The surface covered by this binder combines methionine-rich helical patches with loops bearing aromatic and acidic side chains. It belongs to a putative host cell surface-exposed lipoprotein with an Ltp-like HTH region, from the Terrabacteria group. The binder is a helical minibinder of 90 residues. All structures and binding outcomes described here are computed, not measured.

Target sequence, possibly only part of the full protein: MKKSLIGMSLVATLMLAGCGTSSTSSPSDKAAEKSETPANNEAKQQDDGVSTEFKSALKKAESYATSMHMSKAGVFDQLTSEYGEKFPLEAAQYAIDNVKADWNANALEKAKSYQESMSMSKEAVRDQLTSEHGEKFTPEEAEYAIQNLGN

Starting binder: SGAAQAAADAEQDDNIVTEIDITKNLLAKLEKAFKETMAEIKKVEDRKERRRLRRLAKRAYRREKRFYLSLIRVLKRQLKRLRRRMAARQ

Co-folded model of the target and the binder:
């Protein structure tokens, strides 16, 4: 009778939420930026205060956010994923903290693309924009996109 | 003018290729998540509930997979059209 409710909970989590719990844990992470005080690589950090790997992650984030119209969570996922760029978590966090993007505008651009290229209904677009296995926009960003779609 | 258009086309080509790659990565993540879900459902002791959960998981998986495959197909068509325009040797 001690069969784990954890097993049942995992199934429900995957069916309902997927793996969305992993990236919400660093809300006030300014501590991570404080930990990048200059240390050994003065030459690389002295100029920008940022390692080459962190700069590389930021450059990739700019491309994903600006050219691919990805969500903030989607960019982070692509930067860290074993199927993607494989940056360390610290570099990816630095990148999404510093990339300049209009995430609402990105959601709208993705919504337009799906509606036009995939002939999707507004409800299907909303679902795909927030899908844990898809674009991973926030509900607020998806709502902005839907409200501005098809004017 | 001609140089600016060529640069814009090359950037668009790169963007479409990158979007195809990102979509393939999402599909690979979906495949992994589905395998893990099916393995967990196998542990459910109640046979009726196990069958129900398996049906639900397979339906959700097929829907998302179909979406990603359709998106890749659309992107490949867009890329082919772009490359034909670039090759037209204006």
């Amino acid at each position: 009778m001690k069969k784990s409710l954890i097993g049942m909970s995992l199934v429900a989590t995957l069916m309902l939420a997927g793996c969305g719990t992993s990236s919400t844990s660093s809300p006030s992470d300014k501590a991570a930026e404080k930990s990048e005080t200059p240390a050994n690589n003065e030459a690389k950090q002295q100029d920008d205060g940022v390692s080459t790997e962190f700069k590389s992650a930021l450059k990739k984030a700019e491309s994903y956010a600006t050219s691919m119209h990805m969500s903030k969570a989607g960019v982070f996922d692509q930067l860290t994923s074993e199927y993607g760029e494989k940056f360390p978590l610290e570099a990816a966090q630095y990148a999404i903290d510093n990339v300049k993007a209009d995430w609402n505008a990105n959601a709208l651009e993705k919504a337009k693309s799906y509606q036009e290229s995939m002939s999707m209904s507004k409800e299907a677009v909303r679902d795909q924009l927030t899908s844990e296995h898809g674009e991973k926009f926030t509900p607020e960003e998806a709502e902005y996109a839907i409200q501005n779609l098809g004017n | 003018s001609g140089a600016a258009q060529a640069a814009a086309d090359a950037e668009q080509d790169d963007n479409i290729v990158t979007e195809i790659d990102i979509t393939k990565n999402l599909l690979a993540k979906l495949e992994k998540a589905f395998k893990e879900t099916m393995a967990e459902i196998k542990k459910v002791e109640d046979r009726k509930e196990r069958r129900r959960l398996r049906r639900l998981a397979k339906r959700a998986y097929r829907r998302e997979k179909r979406f990603y495959l359709s998106l890749i197909r659309v992107l490949k068509r867009q890329l082919k059209r772009l490359r034909r325009r670039m090759a037209a040797r204006q």

At the outset, the binder's first helix runs from the target's Met68 and Lys110, past Tyr83, to Leu14 and Leu10. Its second helix lies against the target's Tyr114 and Met118, and both helices meet the loop around His133.

## Trial 1: Leu71

L71E is predicted to be very harmful. Leu71, on the binder's second helix, rests against the target's Tyr114 and Met118. The glutamate variant cannot be placed reliably, so its contacts are unknown. A likely cause is the cost of stripping water from a carboxylate to set it against a largely nonpolar patch. The starting sequence remains the working design.

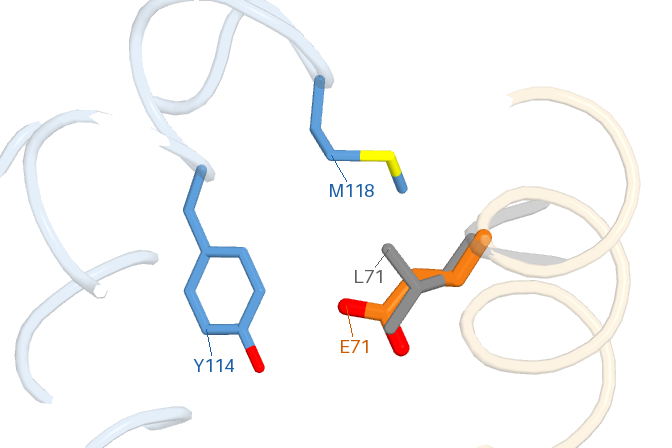
L71E laid onto the earlier pose, with the old side chain gray, the new one orange, and target residues Tyr114 and Met118 blue. Throughout, dashed lines are the polar contacts of just the one model drawn; the text counts only contacts that most of the models share.

## Trial 2: Ile41

With I41F, the modelled interface is about as good as before. Neither side chain at this first-helix position keeps a steady hold on the target. Although the binder shifts, the added ring apparently finds nothing useful to cover, and the swap is not kept.

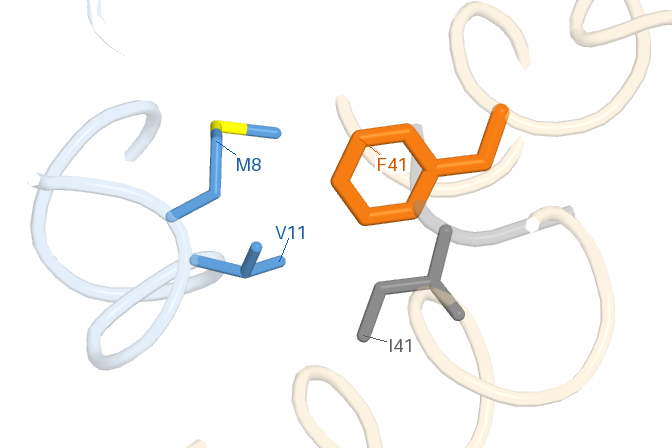
I41F, shown with the target's Met8 and Val11.

## Trial 3: Ile41 and Phe67

I41V/F67T is predicted to be harmless, but brings no gain and is set aside. Phe67, on the binder's second helix, lies among the target's Tyr114, Met118, Met120 and Gln128, whereas threonine reaches only Gln128. The binder shifts, its Ser70 settles against the target's Met118, and its Val41 grazes the target's Leu10. This rearrangement may offset the lost ring, though the effects of the two swaps cannot be separated.

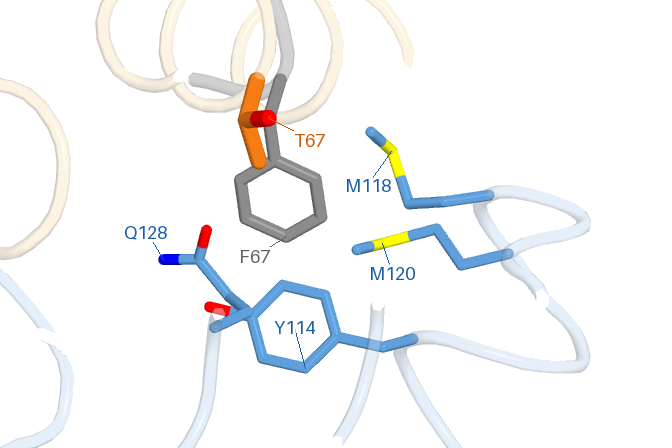
F67T among the target's Tyr114, Met118, Met120 and Gln128.

## Trial 4: Glu19 and Ala33

E19Q/A33T comes out behind in the prediction and is dropped. The binder's Glu19 forms a salt bridge with the target's Lys110, while neutral glutamine simply leans on Met68. Further along the first helix, Ala33 only brushes the target's Leu14, and threonine meets its Cys19 instead. The binder also moves, and its Tyr68 loses a hydrogen bond to the backbone of target Gly134. The missing polar bonds are a plausible cause, but either swap could be responsible.

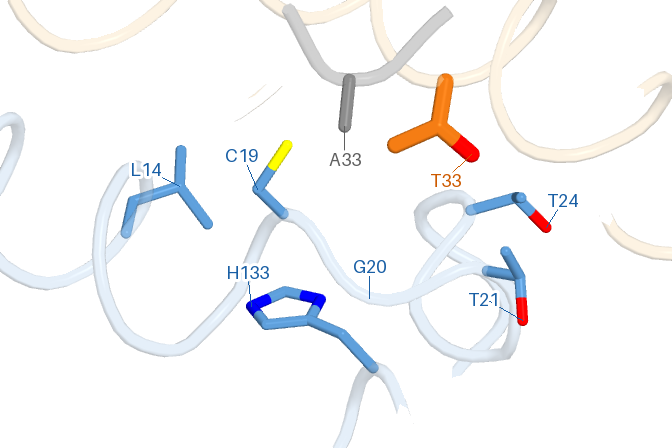
A33T with nearby target residues, including Leu14, Cys19 and His133.

## Trial 5: Lys29

K29E is favored by the calculation and enters the working design. Lys29, on the binder's first helix, pairs with the target's Asp77. Glutamate gives up that salt bridge and, in a shifted pose, hydrogen-bonds to the target's Ser81 while preserving the packing against Tyr83. Exposed salt bridges are often worth little because water competes for both partners, so the new fit against this loop may more than repay the loss.

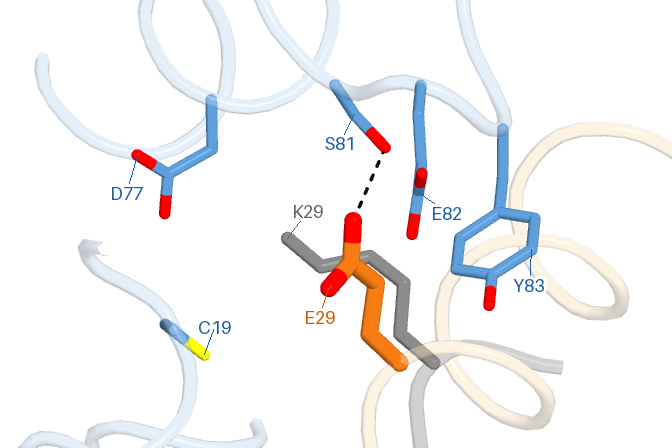
K29E with target residues including Asp77, Ser81, Glu82 and Tyr83.

## Trial 6: Phe67

The modelled interface deteriorates sharply with F67S, which is discarded. The binder loses the ring that spans the target's Tyr114, Met118, Met120 and Gln128, and no dependable pose emerges. Lost packing probably contributes, yet threonine was tolerated here in trial 3. Its extra methyl group, the accompanying swap or the different residue at binder position 29 could account for the contrast.

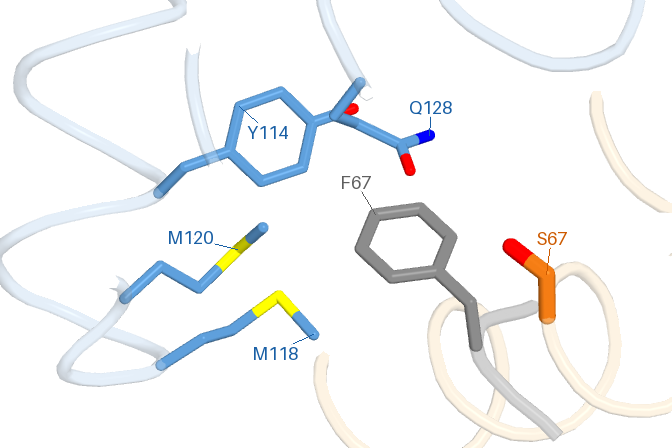
F67S, shown with the target's Tyr114, Met118, Met120 and Gln128.

## Trial 7: Ile22 and Glu29

I22R/E29M is strongly disfavored by the calculation and goes no further. Ile22, on the binder's first helix, nestles among the target's Tyr64, Met68 and Met70. In the altered pose, arginine retains only Met70 from that patch, and its new salt bridge to target Glu135 comes with a close approach to the positive Lys110. The binder's Met29 still lies on target Tyr83 but lacks the hydrogen bond to Ser81. Poorer packing, charge repulsion and the lost bond may all contribute.

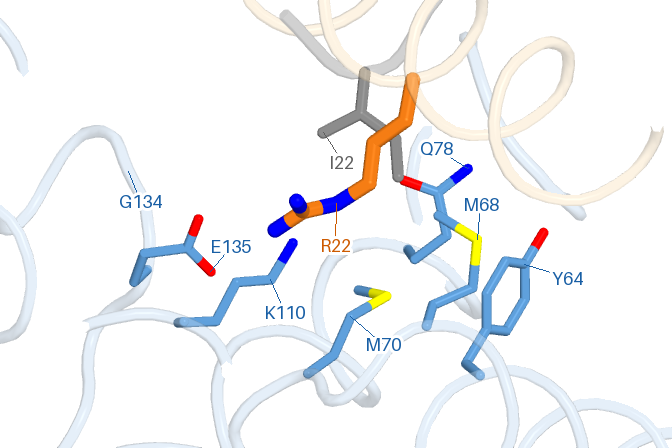
I22R with target residues including Tyr64, Met68, Met70, Lys110 and Glu135.

## Trial 8: Leu26

L26R is predicted to be helpful and joins K29E in the working design. Before the swap, the binder's Leu26 has no lasting contact with the target. Arginine reaches from the first helix to form a salt bridge with the target's Glu135 as the pose adjusts. Arginine at binder position 22 found the same partner, but here the pairing seems to come without sacrificing a well-packed side chain.

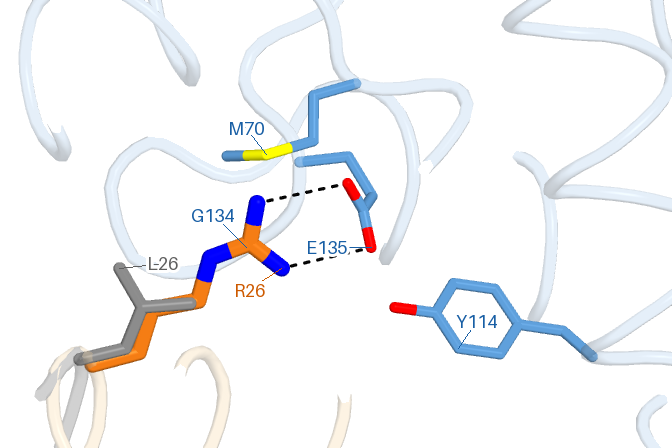
L26R beside the target's Met70, Tyr114, Gly134 and Glu135.

## Trial 9: Ser70

S70A comes out roughly level in the prediction and is not adopted. The pose shifts, but serine and alanine alike only skim the target's Met118 from the second helix. The hydroxyl group appears to contribute little.

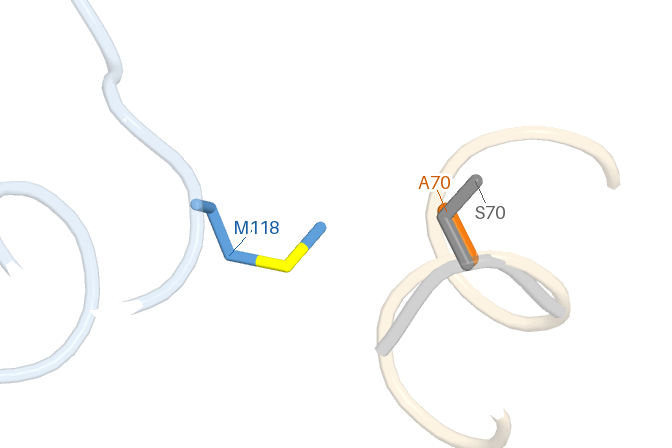
S70A next to the target's Met118.

## Trial 10: Glu64 and Tyr68

With E64V/Y68H the modelled interface improves, and both second-helix swaps are carried forward. The binder's Glu64 hydrogen-bonds to the target's Gln128, whereas valine makes only glancing contact with His133. Histidine at binder position 68 preserves the tyrosine's hydrogen bond to the backbone of that same target residue.

Elsewhere, the binder's Glu40 and Ala60 come to rest on the target's Leu10 and Met15, respectively. The smaller side chains may let the helices seat more closely, but neither swap can be credited alone.

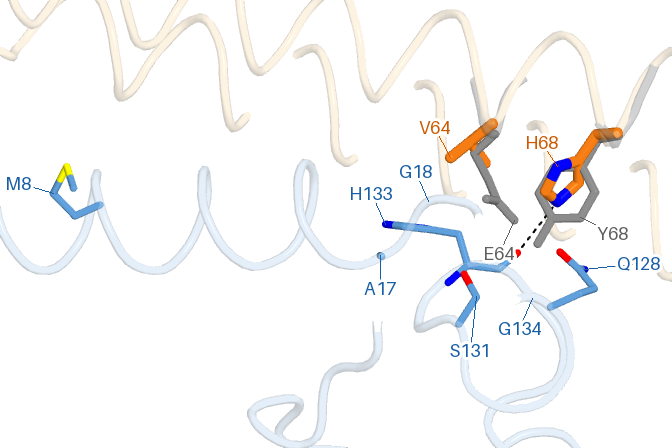
E64V/Y68H with target residues including Gln128, Ser131, His133 and Gly134.

## Trial 11: Phe34

The calculation is essentially indifferent to F34L, so phenylalanine stays. The binder's Phe34 sits against the target's Leu14, which leucine scarcely reaches. The newly gained contacts with target Leu10 and Met15 also disappear. That they go at no evident cost cautions against treating them as the explanation for trial 10.

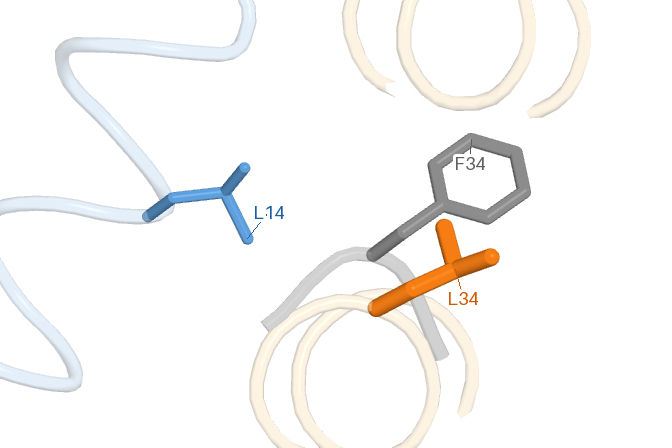
F34L beside the target's Leu14.

## Trial 12: Isoleucine at position 60

A60I is predicted to be harmless, without being helpful, and is left out. The binder's Ala60 touches the target's Met15, and isoleucine extends that contact to Leu14. Meanwhile the binder's Phe34 loses its own hold on Leu14, so one nonpolar contact may simply replace another.

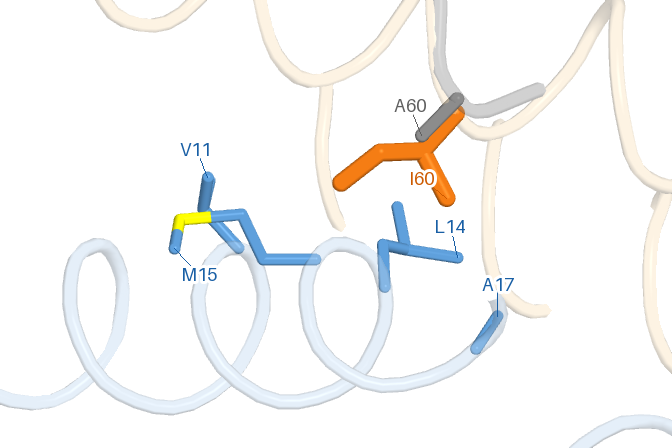
A60I with the target's Val11, Leu14, Met15 and Ala17.

## Trial 13: Tyrosine at position 60

A60Y comes out neither clearly ahead nor behind in the prediction, and alanine is retained. Tyrosine covers the target's Leu14 and His133 as well as Met15. The contacts do not explain why this broader coverage earns nothing.

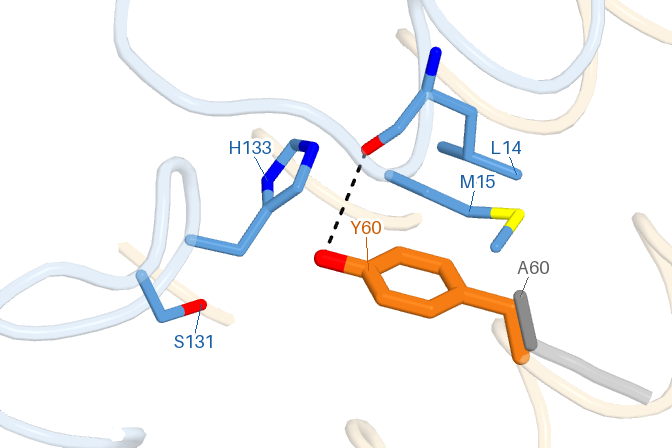
A60Y with the target's Leu14, Met15, Ser131 and His133.

## Trial 14: Valine at position 67

F67V is disfavored by the calculation and is not kept. Valine maintains contact with the target's Tyr114, Met120 and Gln128 but misses Met118. The binder's Val74 also loses Met118, its Phe34 leaves target Leu14, and its Arg26 gives up a hydrogen bond that the working design makes to the backbone of target Gly134.

Closer packing of binder Val64 against target His133 apparently does not compensate. The ring may help seat the wider interface, although trial 3 suggests that the need for it depends on the surrounding sequence and pose.

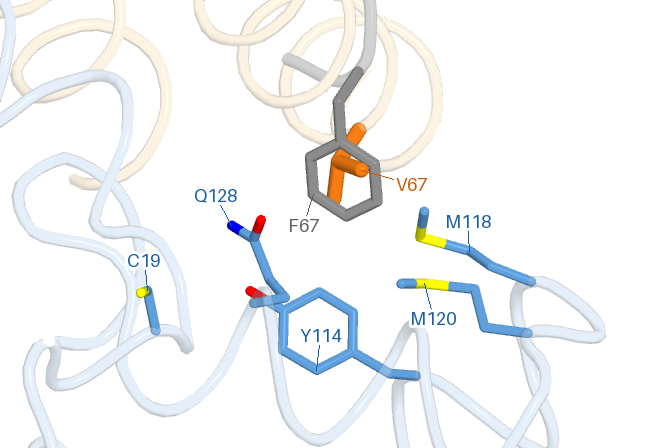
F67V with target residues including Tyr114, Met118, Met120 and Gln128.

## Trial 15: Val64

V64F leaves the prediction about where it was, and valine stays. Phenylalanine turns a light touch on the target's His133 into packing against both His133 and Ala17, while the binder's Leu71 gains contact with target Tyr114. In exchange, binder Arg26 loses its bond to target Gly134, and binder Phe34 parts from target Leu14. These gains and losses may cancel.

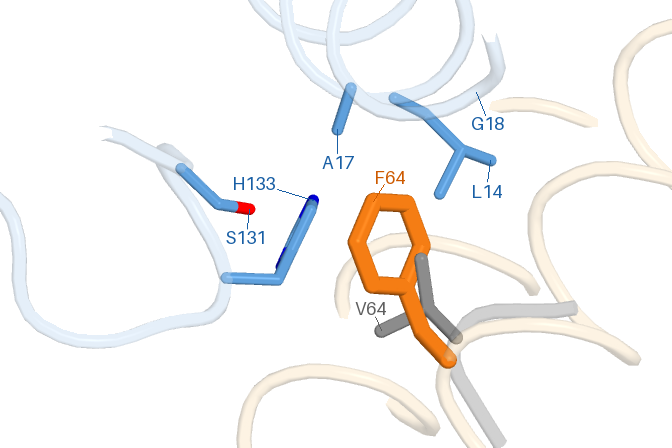
V64F with target residues including Leu14, Ala17 and His133.

## Trial 16: Phenylalanine at position 60

A60F is predicted to be roughly neutral and is passed over. Like tyrosine, phenylalanine adds the target's Leu14 and His133 to the Met15 contact made by alanine. With or without a hydroxyl group, extra bulk here seems to be accommodated but unrewarded.

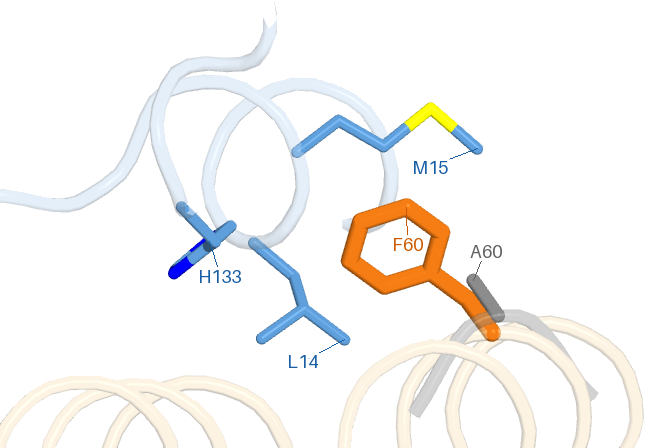
A60F beside the target's Leu14, Met15 and His133.

## Trial 17: Ile22

I22T comes out far behind in the prediction and is rejected. Isoleucine fits against the target's Tyr64, Met68 and Met70, while the threonine variant yields no trustworthy pose. Threonine is branched like isoleucine but is smaller and polar. Together with the arginine variant in trial 7, this suggests that the patch needs a substantial nonpolar partner.

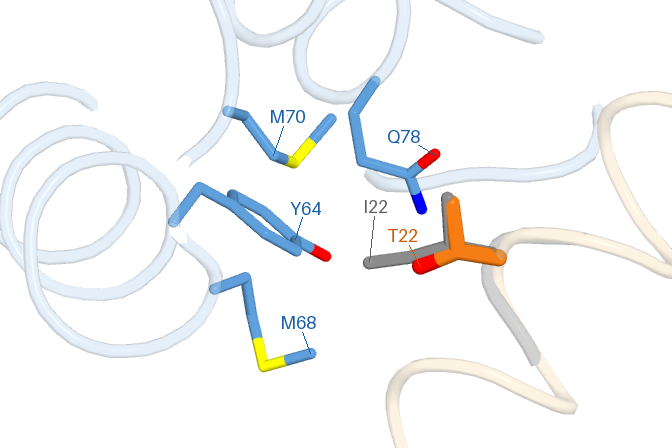
I22T laid onto the earlier pose, with the target's Tyr64, Met68, Met70 and Gln78.

## The resulting design

The best design overall is the one reached in trial 10, carrying L26R/K29E/E64V/Y68H. It comes out far ahead of the starting binder in the prediction, and its interface is modelled with confidence.

Final binder: SGAAQAAADAEQDDNIVTEIDITKNRLAELEKAFKETMAEIKKVEDRKERRRLRRLAKRAYRRVKRFHLSLIRVLKRQLKRLRRRMAARQ

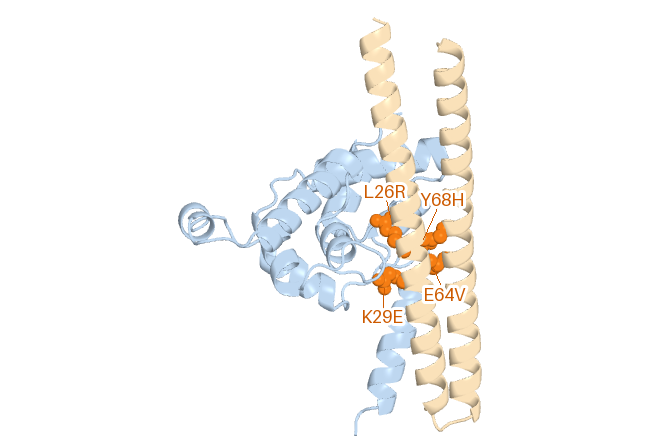
The whole final complex, with the target pale blue, the binder pale orange, and the side chains that differ from the start as orange spheres.

## What this target wants from a binder

The predictions favor nonpolar anchors on both binder helices. Ile22 covers the target's Tyr64, Met68 and Met70, while Phe67 and Leu71 cover the patch around its Met118. Phenylalanine is the safest choice at position 67, although threonine is tolerated in one double swap.

Around these anchors, the calculation prefers polar side chains matched to the target's loops: binder Arg26 for Glu135 and the Gly134 backbone, and binder Glu29 for Ser81 and Tyr83. The binder's Val64 and His68 are favored as a pair beside target His133. Its Glu19, opposite target Lys110, is probably worth keeping, though it is never changed alone.

Added bulk at binder positions 41, 60 and 64 brings no predicted benefit, even where it covers more of the target. The changes that the predictions warn against most strongly are those that put a charged or small polar side chain in place of an anchor, as with threonine at 22, serine at 67 or glutamate at 71.